Designing a minibinder against a putative pre-16S rRNA nuclease

The site on this Actinomycetaceae target, a putative pre-16S rRNA nuclease, posed a problem of mixed chemistry. Exposed hydrophobic side chains lay among acidic and basic ones, so a binder had to cover greasy surface without leaving charges cut off from both water and a partner.

Target sequence: MRVGVRFGVDVGAARIGVARSDSAGILATPVTTLRSGKGDVDAVAKMVREADALEVIVGLPLNMDGTEGASAKKARSWARRLSRRIAPVAVRMLDERLSTVQAHRQLHEAGRKEITHRRVVDQAAAVIILENALEQERMSGRVPELVQTAEE

Starting minibinder, 68 residues: QTLSEKVYDKMKELPKQLKARVEKIEKEQPGTKDGKEEIKLKQALYKAIYNKALAKYNAAVAEEKANQ

Nothing was measured here; all structures and outcomes came from computational prediction. Each design was made by substituting binder residues in the running best, initially the starting sequence.

1. Next to the running best, the Leu14→Phe variant was predicted to bind worse. In binder helix 1, Leu14 had only grazed target Leu27 and Thr29. The ring packed against both, but binder Glu37 lost its contact with target His117. The extra bulk may have shifted the binder, and leucine stayed.

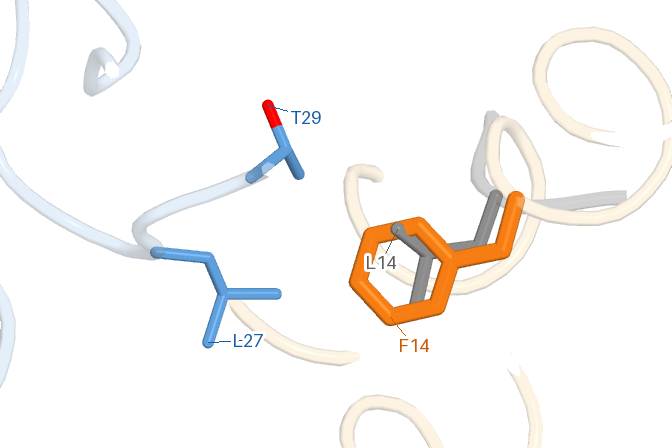
Leu14→Phe beside target Leu27 and Thr29, with the old side chain gray, the new one orange and target residues blue. Dashes in these pictures mark polar contacts in a single prediction; a bond that most other predictions lack is treated as absent in the text.

2. With Lys10→Leu, the predicted verdict was improvement. Both side chains reached from helix 1 to target Asp22, Ile26 and Leu27, so the benefit plausibly came from taking a charge off a largely hydrophobic loop. Binder Lys56 also gained contact with target Leu27 while losing its salt bridge to target Glu131. Leu10 was carried forward.

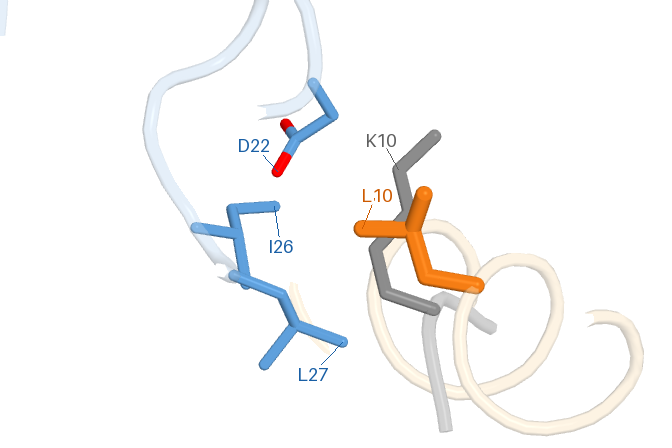
Lys10→Leu with target Asp22, Ile26 and Leu27.

3. The Ala53→Arg variant was expected to lose a great deal of affinity. Ala53, in helix 2, had rested its methyl group on target Leu27, and the variant could not be placed reliably on the target. Probably a long, charged side chain did not fit there. Alanine was retained.

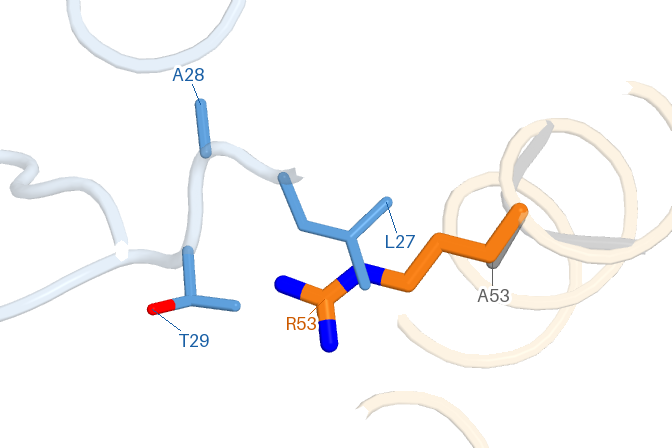
Ala53→Arg overlaid on the earlier pose, with target Leu27, Ala28 and Thr29.

4. Through Lys52→Leu, the modelled interaction was reinforced. This helix 2 lysine had formed a salt bridge with target Glu131, and leucine kept only the packing against it. Binder Lys56 regained a hydrogen bond to the backbone of target Ile26, and binder Asp34 met target Thr116. Exposed salt bridges often barely repay the cost of shedding water, which may explain why this one was dispensable. This became the running best.

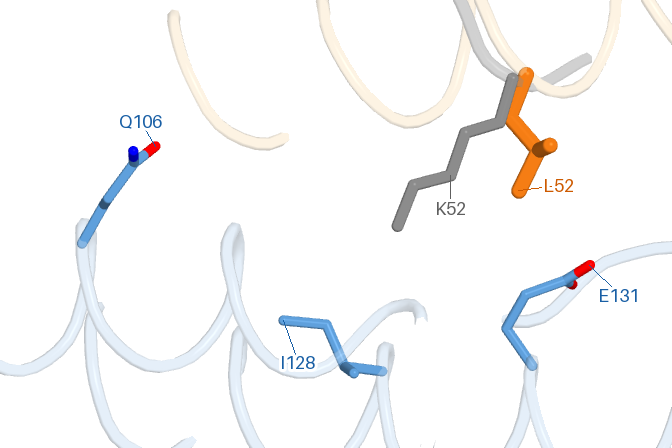
Lys52→Leu with target Gln106, Ile128 and Glu131.

5. Compared with the running best, the Leu41→Ala variant was computed to bind far worse. Leu41, in helix 2, had lain against target His117 and Val120, and with alanine no dependable complex emerged. This version of the binder may have relied on that packing, so leucine remained.

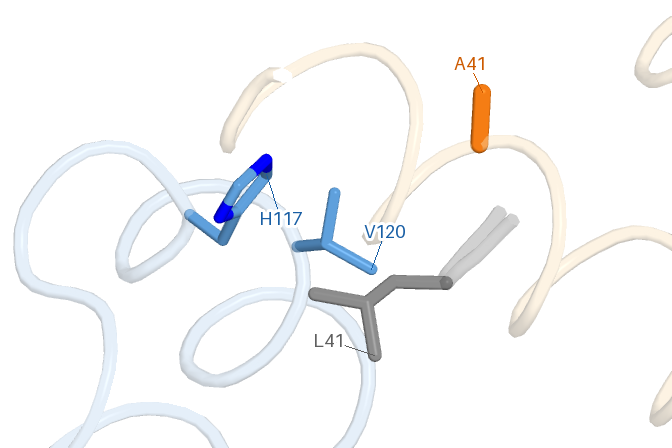
Leu41→Ala overlaid on the earlier pose, with target His117 and Val120.

6. For Glu38→Gln, the predicted verdict was severe impairment. Glu38, in helix 2, had touched target Val120, and the variant had no clear binding mode. Glutamine is similar in size but neutral, suggesting that the negative charge mattered near target Arg119. The substitution was dropped.

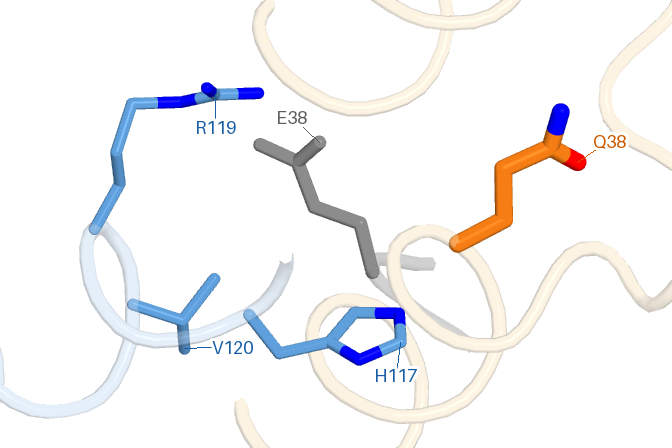
Glu38→Gln overlaid on the earlier pose, with target His117, Arg119 and Val120.

7. The Lys56→Met variant was predicted to lose much of its affinity. From helix 2, Lys56 had hydrogen-bonded to the backbone of target Ile26, packed against target Leu27 and paired with target Glu131, despite the nearby positive charge of target Arg138. Methionine could replace neither polar contact, a likely reason why its placement became uncertain. Lysine stayed.

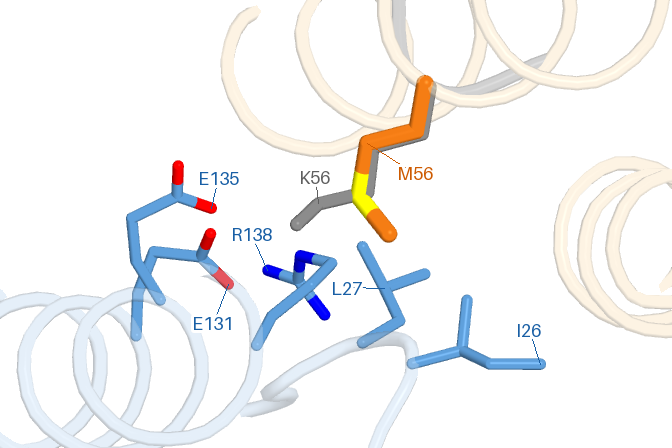
Lys56→Met overlaid on the earlier pose, with target Ile26, Leu27, Glu131 and Arg138.

8. With Leu14→Arg, the computed interaction was badly undermined. Leu14 by now sat against target Leu27, whereas arginine gave no trustworthy arrangement. Taken with the phenylalanine result, this suggested a spot suited to a moderately sized aliphatic group, and leucine was kept.

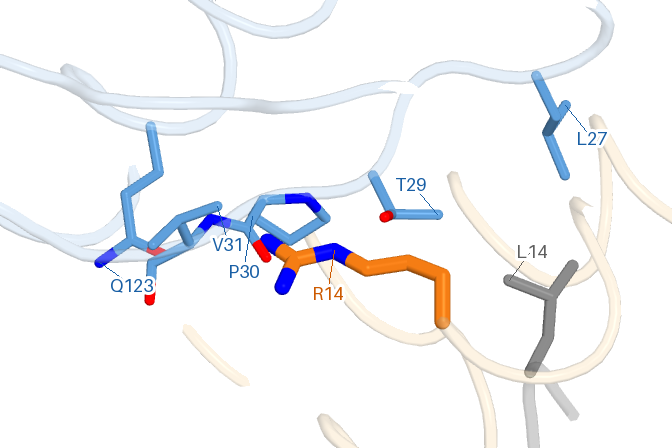
Leu14→Arg overlaid on the earlier pose, with target Leu27, Thr29, Pro30, Val31 and Gln123.

9. Beside the running best, the Glu38→Tyr variant was expected to bind far worse. A ring might have extended the glutamate's contact with target Val120, but the complex could not be modelled with confidence. Both replacements here had removed the carboxylate, strengthening the case for charge. Glu38 remained.

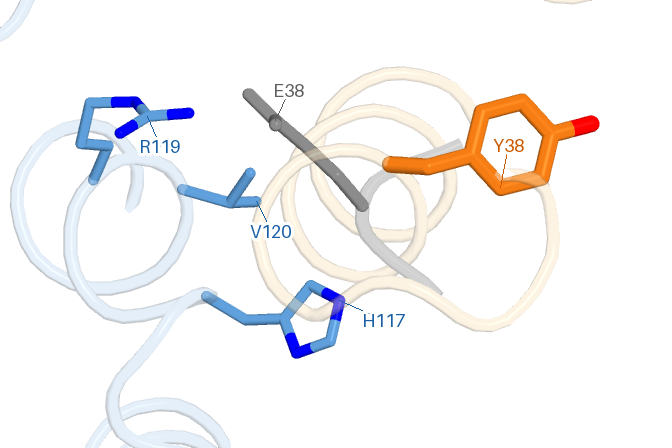
Glu38→Tyr overlaid on the earlier pose, with target His117, Arg119 and Val120.

10. When Lys42→Thr was introduced, predicted binding improved. The helix 2 lysine had hydrogen-bonded to target Gln123, while threonine merely brushed target Val120. Binder Arg21 took up a hydrogen bond to that glutamine, perhaps because the shorter side chain made room. Binder Glu37 also no longer sat near the like charge of target Glu114. Thr42 was carried forward.

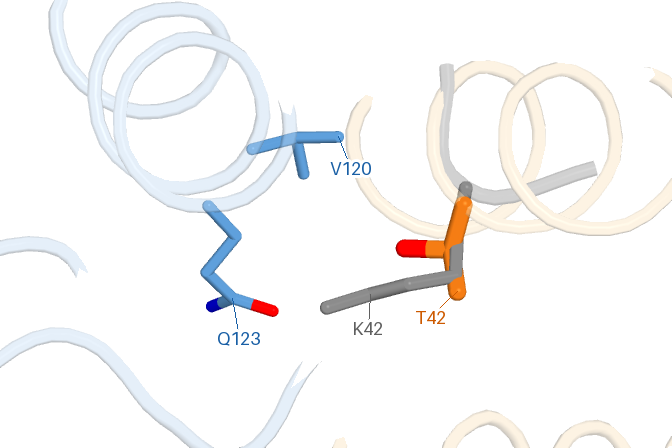
Lys42→Thr with target Val120 and Gln123.

11. The variant combining Tyr8→Lys and Leu41→Gly was predicted to gain affinity. Position 8, in helix 1, made no lasting target contact with either residue. Glycine traded leucine's packing against target His117 and Val120 for light contact with target Glu114, Ile115 and Val120. Meanwhile binder Asp34 bonded to target His117 and Arg118, and binder Gln17 reached target Thr29. The helix may have settled differently, although the contacts did not explain why alanine at 41 had fared so badly in an earlier background. Neither substitution could be credited alone, and both were kept.

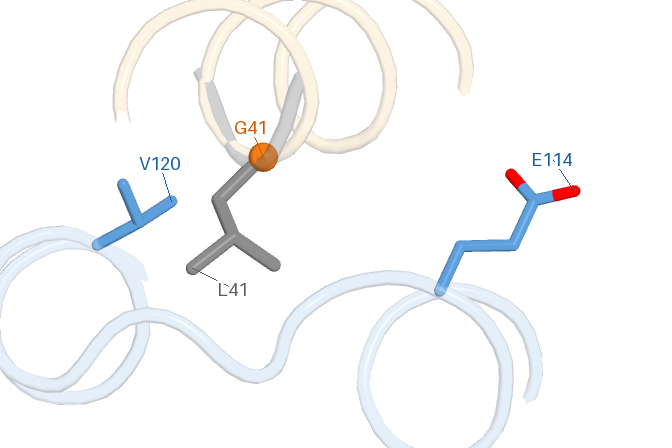
Leu41→Gly with target Glu114 and Val120, the previous binder overlaid on the new pose.

12. Under Gln17→Met and Tyr46→Phe together, the modelled interaction was essentially undisturbed. Position 17, in helix 1, still met target Thr29, and the ring at 46, in helix 2, still covered target Pro30. The tyrosine hydroxyl apparently added little. Neither substitution was adopted.

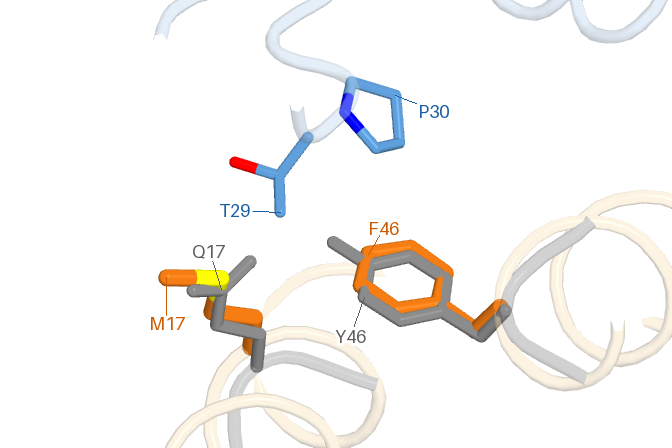
Gln17→Met and Tyr46→Phe with target Thr29 and Pro30.

13. Next to the running best, the Asp34→Asn variant was predicted to bind about equally well. The amide, in helix 2, kept the hydrogen bond to target His117 but gave up the salt bridge to target Arg118, which therefore seemed to contribute little. Aspartate stayed.

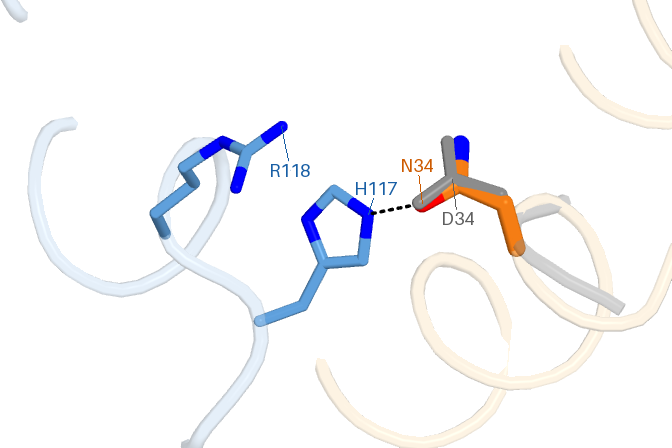
Asp34→Asn with target His117 and Arg118.

14. For Leu10→Asn, the computed verdict was no real change. Asparagine preserved the contacts with target Asp22, Ile26 and Leu27 and added a hydrogen bond to the aspartate. Since a polar residue matched leucine, the earlier gain here probably owed more to removing lysine than to adding hydrophobicity. Leu10 was retained.

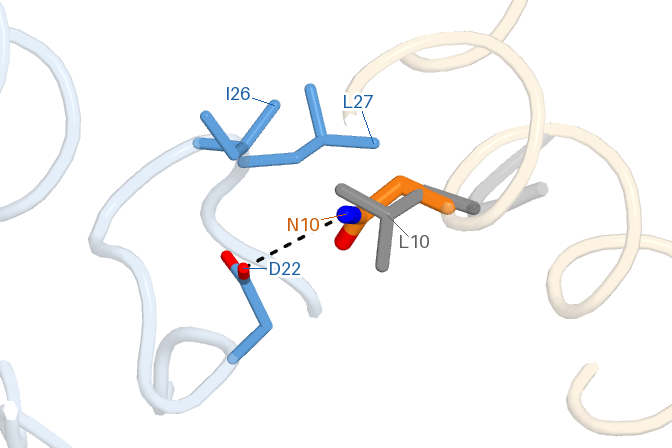
Leu10→Asn with target Asp22, Ile26 and Leu27.

15. The variant with Gln17→Met alone was expected to keep roughly the affinity of the running best. Both side chains leaned on target Thr29, though binder Leu52 lost contact with target Ala103. Their similar reach may have mattered more than their polarity, and glutamine remained.

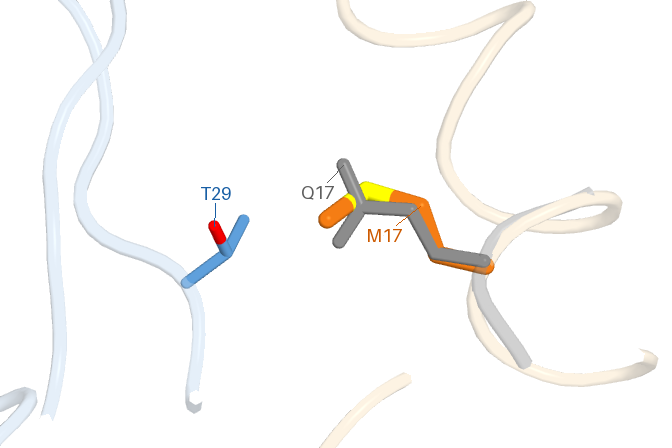
Gln17→Met with target Thr29.

16. After Lys12→Leu, the predicted interaction was much as before. Neither residue at this helix 1 position made persistent contact with the target, the likely reason for the indifference. The substitution was not carried forward.

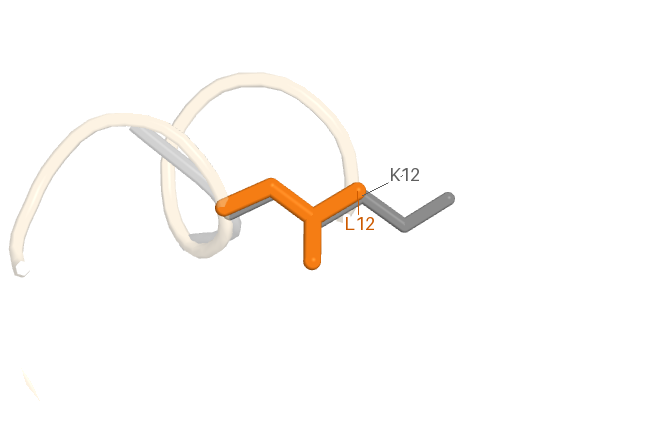
Lys12→Leu, with no target residue near enough to draw.

The overall best was design 11, carrying Tyr8→Lys, Lys10→Leu, Leu41→Gly, Lys42→Thr and Lys52→Leu. It was predicted to bind far better than the start, with a confidently modelled interface.

Final sequence: QTLSEKVKDLMKELPKQLKARVEKIEKEQPGTKDGKEEIKGTQALYKAIYNLALAKYNAAVAEEKANQ

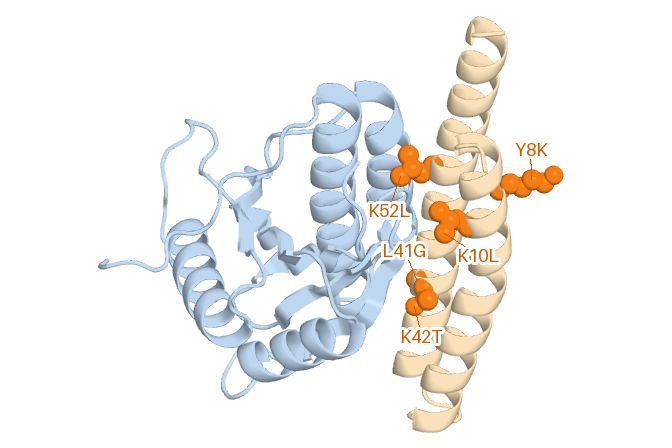
The final complex, with the target pale blue, the binder pale orange and side chains that differ from the start as orange spheres.

Overall, the predictions favored uncharged cover for the target's Ile26 to Pro30 stretch: leucine or asparagine at binder position 10, leucine at 14, an aromatic ring at 46 and a small alanine at 53. Binder Leu45 and Ile49 spanned target Pro30 and the helix bearing Ala124 and Val127, though neither was varied. Around this core, the favored polar residues were Glu38, which finally paired with target Arg119, and Lys56, paired with target Glu131. The untested binder Arg21 hydrogen-bonded to target Gln123 and the Pro30 backbone.

The predictions also preferred leucine at binder position 52 and threonine at 42, while glycine at 41 was supported only alongside Lys8 and Thr42. They argued against lysine at 10, 42 or 52, larger side chains at 14, arginine at 53, trimming 41 to alanine on its own, and removing the charge at 38 or 56.